Client: The target is ferredoxin from Gammaproteobacteria: MTHHSAEHRSPEMNECIDNCTRCHAICLETISYCLSKGGKHAEPSHIALMSVCADICATSADAMLRGAEVHQYTCGACAEVCRKCADHCASMGEDAEMQRCADICRRCADTCARMAA
The starting antibody Fv, numbered sequentially along each chain, is: VH: DVKLQESGGGSVKLGGSLKLSCVVSGFTFSGSVMSWVRQTPEKRLELVAVINPNGDTTYYPDNVKGRFTISRDNAENTLYLQMSSLKSEDTALYYCARRRDGYLEIDYWGQGTSVTVSS VL: DIQLTQSPASLAVSLGQRATISCRASQSVTNSVENYLHWYQHKPGQPPKLLIKYASELQSGVPARFSGSGSGTDFTLNIHPVEEEDTATYYCQHVYSNPRTFGGGTKLEIK

Modelled complex:
Amino acid sequence: MTHHSAEHRSPEMNECIDNCTRCHAICLETISYCLSKGGKHAEPSHIALMSVCADICATSADAMLRGAEVHQYTCGACAEVCRKCADHCASMGEDAEMQRCADICRRCADTCARMAA
Amino acid sequence: DVKLQESGGGSVKLGGSLKLSCVVSGFTFSGSVMSWVRQTPEKRLELVAVINPNGDTTYYPDNVKGRFTISRDNAENTLYLQMSSLKSEDTALYYCARRRDGYLEIDYWGQGTSVTVSS
Amino acid sequence: DIQLTQSPASLAVSLGQRATISCRASQSVTNSVENYLHWYQHKPGQPPKLLIKYASELQSGVPARFSGSGSGTDFTLNIHPVEEEDTATYYCQHVYSNPRTFGGGTKLEIK
């Protein structure tokens, strides 16, 4: 028996789930890169921000997937955290790993902001 | 409406210098990552310089590093490319290009300004 | 550096038919989260225009007859049905790493 819950969610919510999932993954991978690079990339506040970003993205995706009808709150928090994370990653220079992280965080923040409205 | 207008192109001798300008309107210039992309006579496209919104971080590929300098004046909505030690392979049509900060795609291009390097 | 090889270098397609343009990367431009490949259209006398981002996502205002697909090292731009205004040179670009290189271009003519 096949379950088709994705077909009952709006395309906009499905996009947001996808972006949250991607942002969670890239934040975890980027933390490892930053710790290996050292210096300003490994600053505790930067690592903490990315860690919180990874966690709130996973929580936001989970809330939407479960249909818990609390997404306006989790997506609201996710939008703000991802925006701050994207700003910080973008400010670290033209380093490809940081720019890819900023890109996904920007897209996740955009879709989360729409879901929170 | 978004507009990017390049100027300052022309003919220059081998080893010479030239400064290109790009005046923009229709978007928040100080919030954008700006680039120069050139099209060679063989119709190849090459990214030659990138500058972040506040101007303190730049990127150059190896073949122009040390010879080209990208800069910006956010008060005048103007992007610059200072080219020096010019070589014949620098002959190209030079485009001003924009992307939003933190995004990866170029979403606006100018019409280009032509640079010819001759012996 | 990642090199992008486009094929064919040029093609002529009858009005209403399908044009297929290939872009091959020398190493993967895809990671666990995205395909970092964009397509641009360059018509003579006009600035280049973004068509497709992330291999398959149409830019706003681009007609649905344009589509993109692929991942890893192999990517395709399709135009169906081809219309007269599609006469242009088409470029792929990767944005995975620096330098962010372009393919050599594919010139499309409508016959």
């Amino acid at each position: 028996m096949t379950h088709h819950s994705a077909e009952h969610r709006s395309p906009e919510m499905n996009e947001c789930i996808d972006n949250c999932t991607r942002c969670h993954a890239i934040c975890l991978e980027t933390i490892s890169y930053c710790l290996s690079k050292g210096g300003k990339h490994a600053e505790p506040s930067h690592i903490a921000l990315m860690s919180v970003c990874a966690d709130i993205c996973a929580t936001s995706a989970d809330a939407m997937l479960r249909g818990a009808e609390v997404h306006q709150y989790t997506c609201g928090a996710c939008a703000e955290v991802c925006r701050k994370c994207a700003d910080h990653c973008a400010s670290m220079g033209e380093d490809a790993e940081m720019q890819r992280c900023a890109d996904i965080c920007r897209r996740c923040a955009d879709t989360c902001a729409r879901m929170a409205a | 409406d978004v507009k990017l207008q390049e100027s300052g192109g022309g003919s220059v001798k081998l080893g010479g210098s030239l400064k290109l300008s790009c005046v923009v309107s229709g978007f928040t210039f100080s919030g954008s990552v700006m680039s120069w992309v050139r099209q060679t006579p063989e119709k190849r496209l090459e990214l030659v310089a990138v500058i972040n919104p506040n101007g303190d971080t730049t990127y150059y590929p190896d073949n122009v590093k040390g010879r080209f300098t990208i800069s910006r004046d956010n008060a005048e909505n103007t992007l610059y490319l200072q080219m020096s030690s010019l070589k014949s392979e620098d002959t190209a049509l030079y485009y001003c290009a924009r992307r939003r900060d933190g995004y990866l795609e170029i979403d606006y291009w100018g019409q280009g300004t032509s640079v010819t390097v001759s012996s | 550096d990642i090199q992008l090889t486009q094929s064919p270098a040029s093609l002529a397609v009858s009005l209403g038919q399908r044009a297929t343009i290939s872009c091959r990367a020398s190493q993967s431009v895809t990671n666990s989260v995205e395909n970092y490949l964009h397509w641009y259209q360059h018509k003579p006398g006009q600035p280049p225009k973004l068509l497709i981002k992330y291999a398959s996502e149409l830019q706003s205002g681009v007609p649905a007859r344009f589509s993109g697909s692929g991942s890893g090292t192999d990517f395709t731009l399709n135009i169906h049905p081809v219309e007269e205004e599609d006469t242009a040179t088409y470029y792929c670009q990767h944005v995975y790493s620096n330098p962010r290189t372009f393919g050599g271009g594919t010139k499309l003519e409508i016959k």

Consultant: All structures and outcomes here are computed rather than measured, with binding changes reflecting how a predictive model scores each variant's interface.

Client: The first mutant has heavy Leu104Met and light Asn98Asp. The leucine rests against target Gln99, Arg100 and Asp103; the asparagine hydrogen-bonds to target Glu94's backbone.

Consultant: It ranks worse, so the starting design remains the current lead. Methionine trades target Asp103 for Ala96. Aspartate bonds to Ala96's backbone but sits near target Glu97, which may repel it. Light Arg100 also loses its salt bridge to target Glu94.

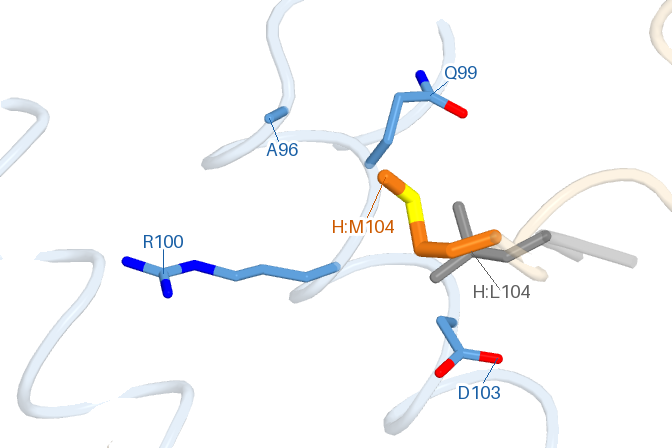
Heavy Leu104Met, old side chain gray and new orange, with target Ala96, Gln99, Arg100 and Asp103 in blue. Throughout, dashed lines are the polar contacts of just the one model drawn; the description keeps to bonds found in a majority of the models.

Client: What about heavy Thr57Ser and Tyr103Lys? Threonine touches target Gly93, while tyrosine lies against target Arg106 and hydrogen-bonds to Asp110.

Consultant: Predicted affinity falls. Both new side chains only graze the target, so the lost packing and hydrogen bond may be responsible.

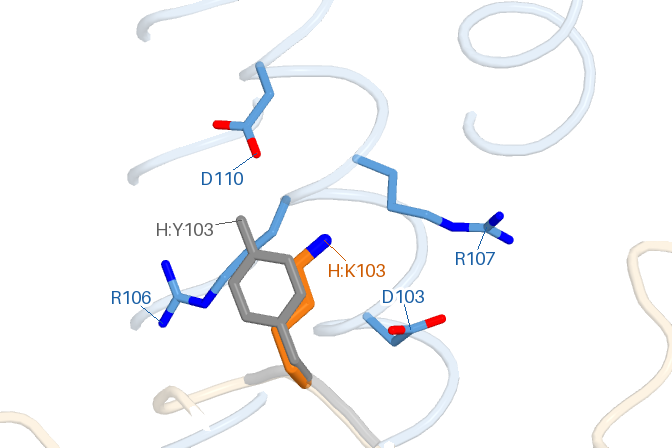
Heavy Tyr103Lys beside target Asp103, Arg106, Arg107 and Asp110.

Client: And heavy Leu104Tyr with light Ser32Lys? The leucine contacts target Gln99, Arg100 and Asp103; the serine hydrogen-bonds to target Glu29.

Consultant: This ranks far worse, with no reliable binding arrangement predicted. Tyrosine may be too bulky, though lysine could share the blame.

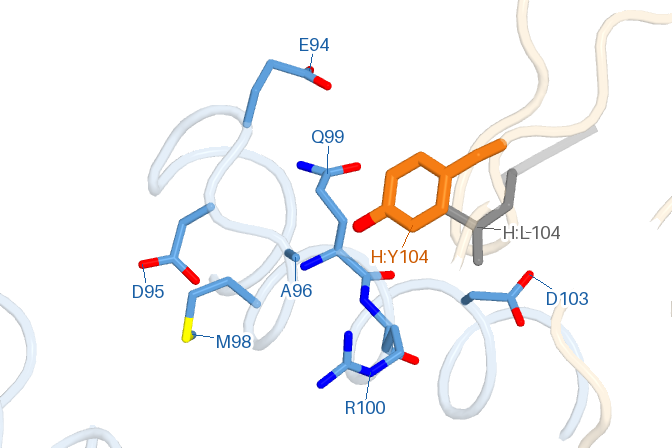
Heavy Leu104Tyr overlaid on the earlier pose, near target Gln99, Arg100 and Asp103.

Client: Next come heavy Asp101Phe and Tyr103Gln. Aspartate makes a salt bridge and a backbone hydrogen bond with target Arg106; tyrosine meets Arg106 and Asp110.

Consultant: The mutant is inferior by the score. Phenylalanine settles against target Asp87, Ala90 and Ser91, but glutamine only brushes target Asp103. The new packing apparently cannot repay the lost contacts.

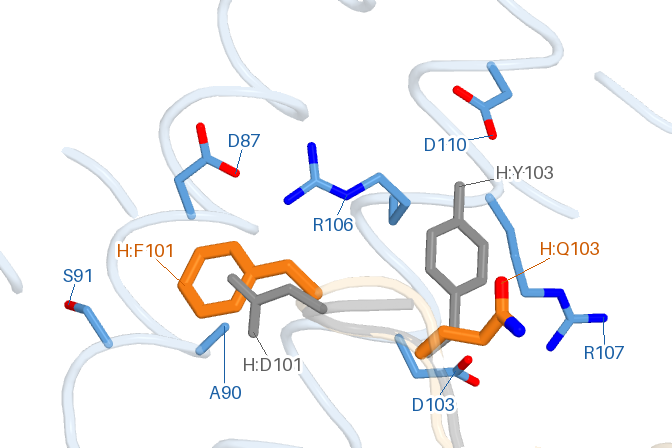
Heavy Asp101Phe and Tyr103Gln with target Asp87, Ala90, Arg106 and Asp110.

Client: Suppose heavy Thr57Ser joins light Ser32Thr, at the contacts with target Gly93 and Glu29 respectively?

Consultant: Predicted affinity rises, and both replacements enter the current lead. Serine skims target Glu94, threonine scarcely reaches Glu29, and light Val33 loses contact with target Ile104. These contacts do not explain the gain.

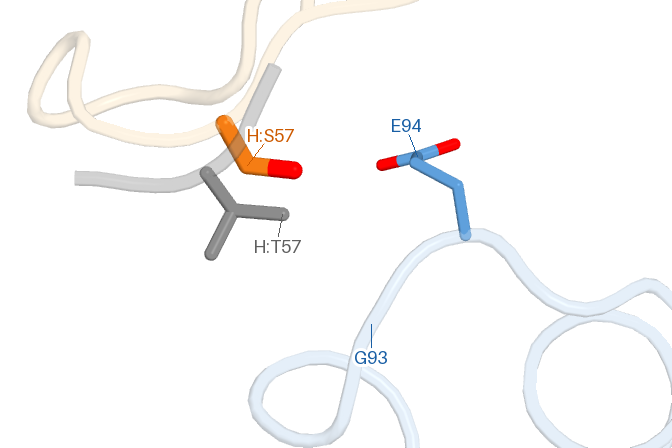
Heavy Thr57Ser near target Gly93 and Glu94.

Client: How about heavy Asp101Tyr and light Tyr36Trp? The aspartate now has a backbone hydrogen bond to target Arg106, and light Tyr36 leans on target Arg100.

Consultant: This is superior by the score and becomes the current lead. Heavy Tyr101 keeps that bond, packs against target Asp87 and Ala90, and hydrogen-bonds to the backbones of Asp87 and Ser91. Tryptophan spans target Arg100, Asp103 and Ile104. Both larger side chains plausibly help by covering more helical surface.

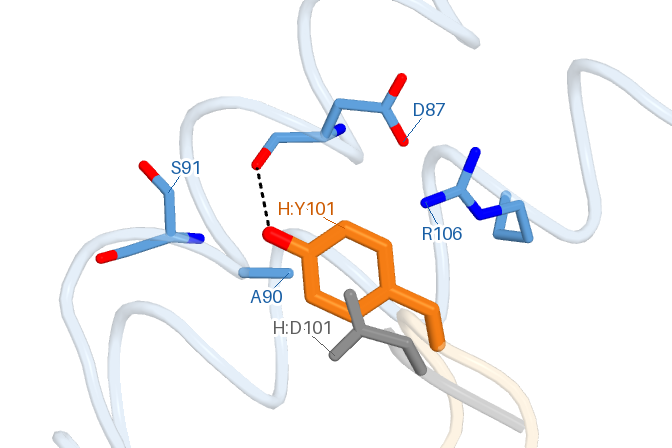
Heavy Asp101Tyr among target Asp87, Ala90, Ser91 and Arg106.

Client: What of heavy Arg99Leu and light Val95Leu? Arginine forms a salt bridge with target Glu94 and a hydrogen bond with Gln99; valine grazes target Arg100.

Consultant: It ranks worse. Heavy Leu99 finds no lasting contact, and light Leu95 remains peripheral. Losing arginine's polar bonds probably outweighs a new salt bridge between light Glu57 and target Arg107.

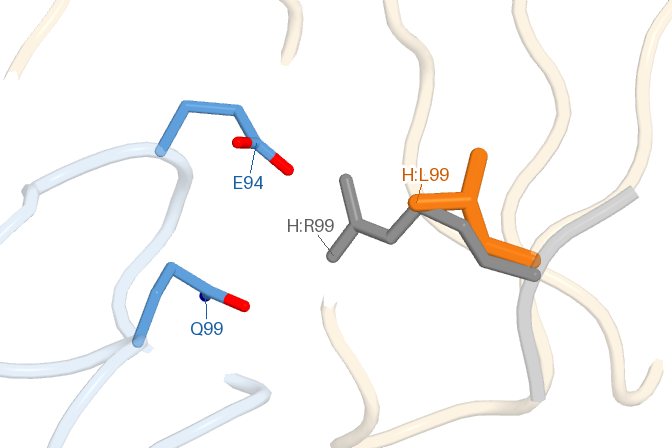
Heavy Arg99Leu with target Glu94 and Gln99.

Client: Take heavy Tyr101Phe and Tyr103Gln. The first tyrosine engages target Asp87, Ala90, Ser91 and Arg106; the second, Arg106, Arg107 and Asp110.

Consultant: Predicted affinity falls. Phenylalanine still packs but lacks the hydroxyl for bonding to the target backbone, while glutamine hardly reaches target Asp103. Either loss could matter.

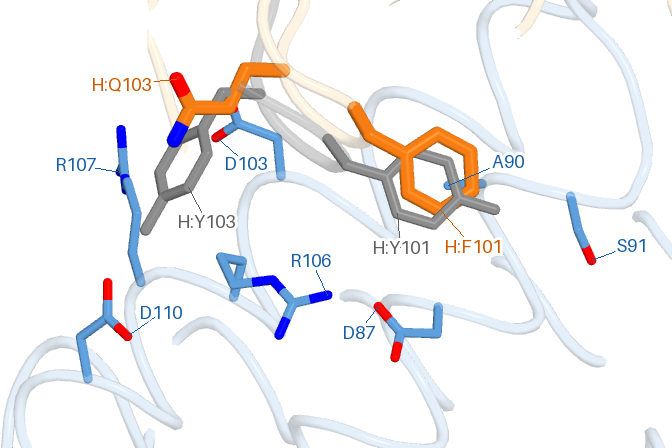
Heavy Tyr101Phe and Tyr103Gln beside target Asp87, Ser91, Arg106 and Asp110.

Client: And heavy Tyr101Phe with Gly102Asp? Beside that tyrosine's patch around target Asp87, glycine bonds backbone to backbone with target Asp103.

Consultant: The mutant is far inferior by the score, and its placement is uncertain. Phenylalanine allows a defined pose in other mutants, so suspicion falls on aspartate, which may crowd and repel target Asp103.

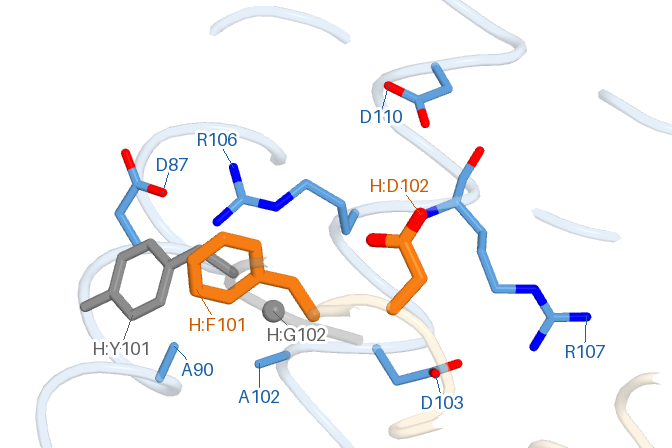
Heavy Tyr101Phe and Gly102Asp overlaid on the earlier pose, near target Asp87, Asp103 and Arg106.

Client: Consider heavy Leu104Phe and light Tyr96Pro. Leucine touches target Gln99 and Arg100; tyrosine packs against that arginine and makes a backbone hydrogen bond to it.

Consultant: Predicted affinity falls sharply, leaving no dependable structure. Phenylalanine may not fit, and proline both removes an aromatic ring and constrains the loop.

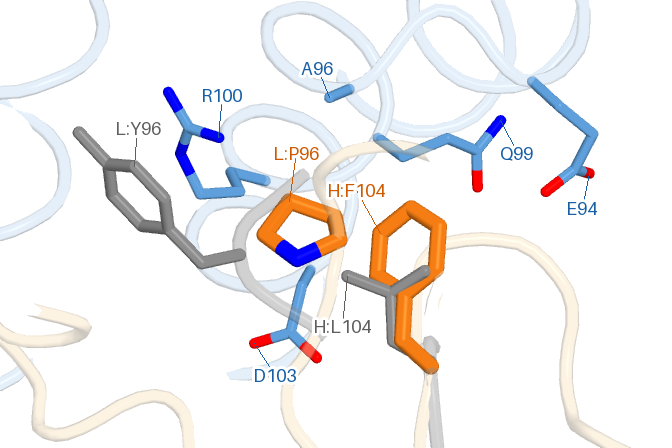
Heavy Leu104Phe and light Tyr96Pro superimposed on the earlier pose, by target Gln99 and Arg100.

Client: What if heavy Gly102Val accompanies heavy Leu104Phe? Glycine bonds to target Asp103, and leucine meets target Gln99 and Arg100.

Consultant: That ranks far worse, without a trustworthy pose. Both replacements add bulk where the loop approaches the helix closely, which suggests crowding.

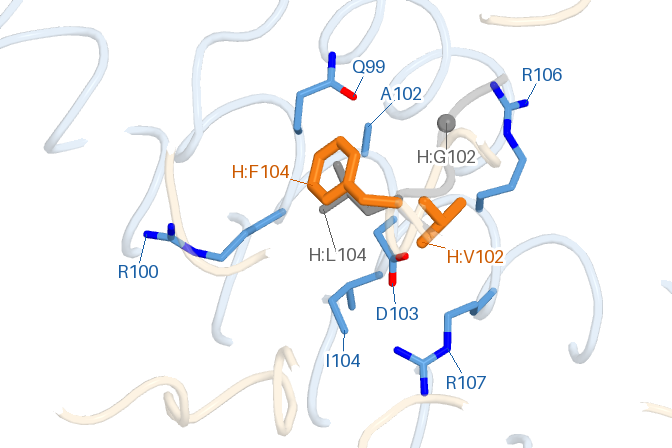
Heavy Gly102Val and Leu104Phe placed on the earlier pose, with target Gln99, Arg100 and Asp103.

Client: Then heavy Gly102Val with light Tyr96Gln, at the contacts with target Asp103 and Arg100 respectively?

Consultant: By the score it is far inferior, and its contacts cannot be assigned. Valine may obstruct the backbone pairing, while glutamine gives up the ring against the arginine.

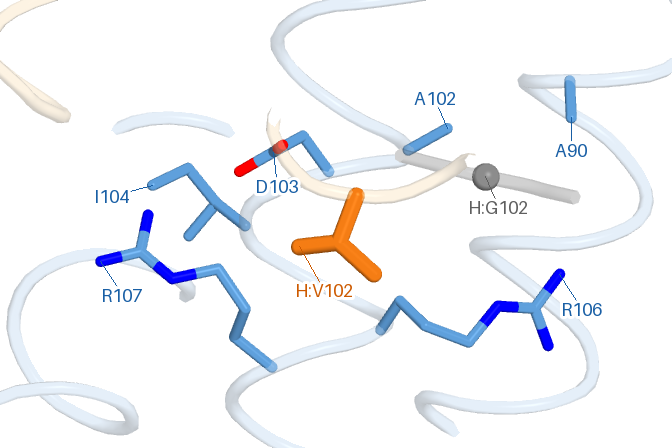
Heavy Gly102Val overlaid on the earlier pose, near target Ala102, Asp103 and Arg106.

Client: How do light Val33Gln and Trp36Asp fare? Valine nestles against target Arg22, Ile26 and Ile104; tryptophan covers target Arg100, Asp103 and Ile104.

Consultant: Predicted affinity falls steeply, and no clear pose emerges. Polar side chains probably suit those isoleucines poorly, and aspartate could repel target Asp103.

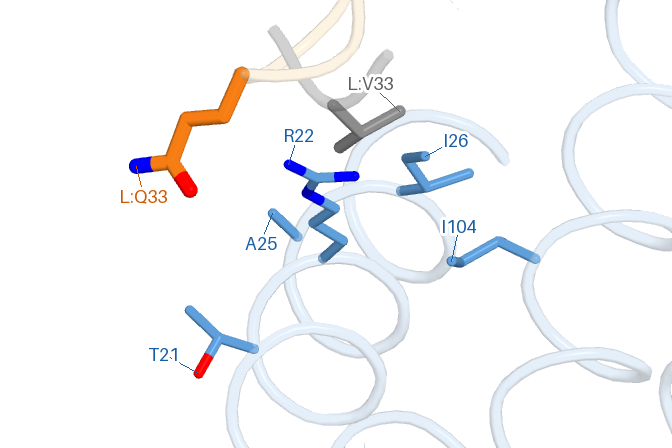
Light Val33Gln with target Arg22, Ile26 and Ile104.

Client: What about heavy Tyr103Arg and light Asn31Asp? Tyrosine lies against target Arg106 and Arg107 and bonds to Asp110; asparagine just brushes target Arg100.

Consultant: It ranks better and becomes the current lead. Light Asp31 forms a salt bridge with target Arg100. Heavy Arg103 retains the packing, despite target Arg107's like charge, and pairs with target Asp103. Heavy Arg100 also gains a bridge to target Asp110. Charge pairing probably helps, though neither replacement can be credited alone.

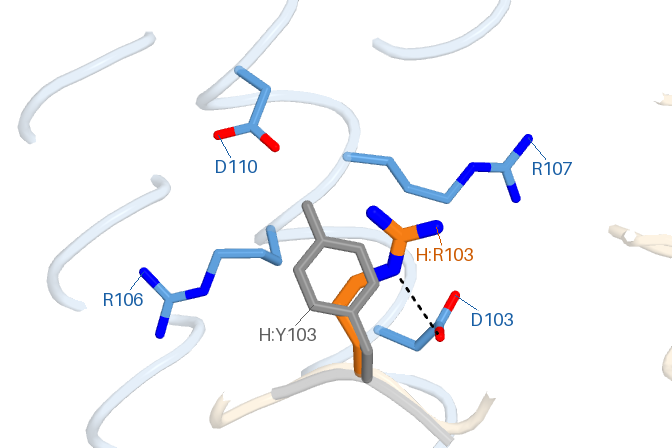
Heavy Tyr103Arg among target Asp103, Arg106, Arg107 and Asp110.

Client: And light Val33Phe with Trp36Glu? Valine now contacts target Arg22 and Ile26; tryptophan still spans target Arg100, Asp103 and Ile104.

Consultant: This is far inferior by the score, with no settled placement. Phenylalanine may overfill valine's space, while glutamate substitutes a negative charge for broad packing near target Asp103.

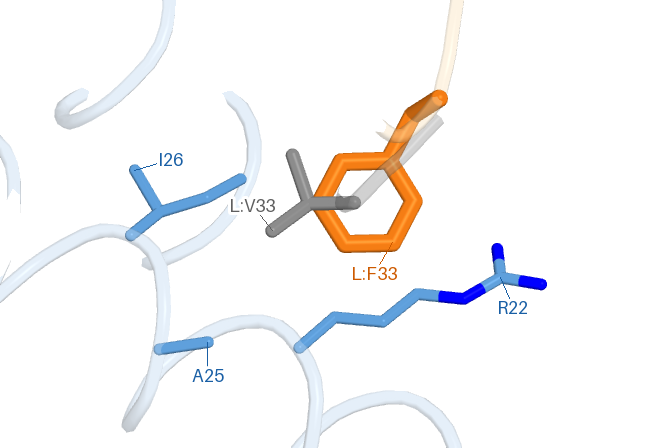
Light Val33Phe beside target Arg22, Ala25 and Ile26.

Client: What happens with heavy Leu104Tyr and light Thr32Tyr? Leucine contacts target Gln99, Arg100 and Asp103, and threonine now hydrogen-bonds to target Glu29.

Consultant: Predicted affinity falls greatly, and the pose is unresolved. Every mutant with an aromatic at heavy 104 fares similarly, suggesting limited room, although each carries a second replacement.

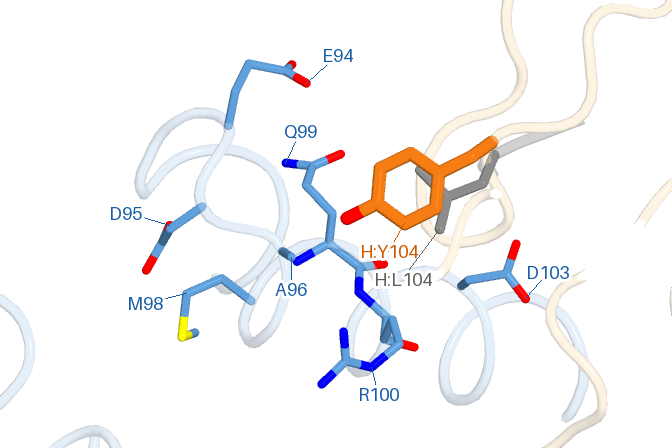
Heavy Leu104Tyr superimposed on the earlier pose, with target Gln99, Arg100 and Asp103.

Client: Which design is best overall?

Consultant: The current lead, which ranks far better than the start. It carries heavy Thr57Ser, Asp101Tyr and Tyr103Arg, plus light Asn31Asp, Ser32Thr and Tyr36Trp: VH: DVKLQESGGGSVKLGGSLKLSCVVSGFTFSGSVMSWVRQTPEKRLELVAVINPNGDSTYYPDNVKGRFTISRDNAENTLYLQMSSLKSEDTALYYCARRRYGRLEIDYWGQGTSVTVSS VL: DIQLTQSPASLAVSLGQRATISCRASQSVTDTVENWLHWYQHKPGQPPKLLIKYASELQSGVPARFSGSGSGTDFTLNIHPVEEEDTATYYCQHVYSNPRTFGGGTKLEIK

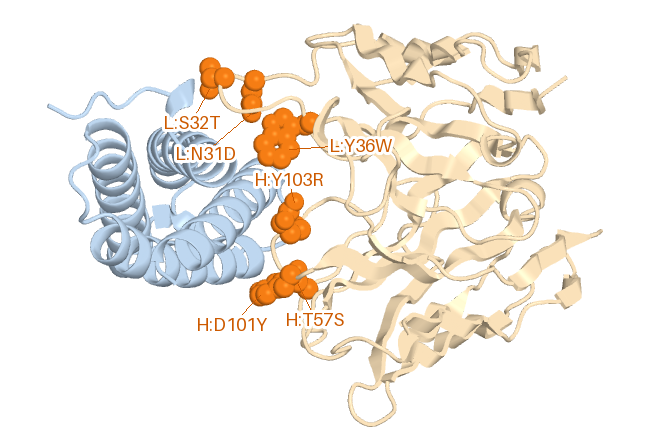
The whole final complex, target pale blue and binder pale orange, with side chains that differ from the start as orange spheres.

Client: So what does this target want from a binder?

Consultant: The predictions favor a close fit along the target helix from Gln99 to Asp110, chiefly through the third heavy-chain and first light-chain binding loops. On the heavy chain, that means Arg99 for polar bonds, Tyr101 for packing and hydrogen bonding, tiny Gly102 for backbone pairing, Arg103 for reach and charge, and moderately sized Leu104.

On the light chain, they favor acidic Asp31 and aromatic Trp36 and Tyr96 around target Arg100, small polar Thr32 near target Glu29, compact hydrophobic Val33 against target Ile26, and neutral Asn98 beside target Glu94.

They disfavor added bulk at heavy 102, aromatics at heavy 104, lysine or glutamine at heavy 103, polar or large residues at light 33, and acids at light 36. Because the replacements come in pairs, each single-position preference remains an inference.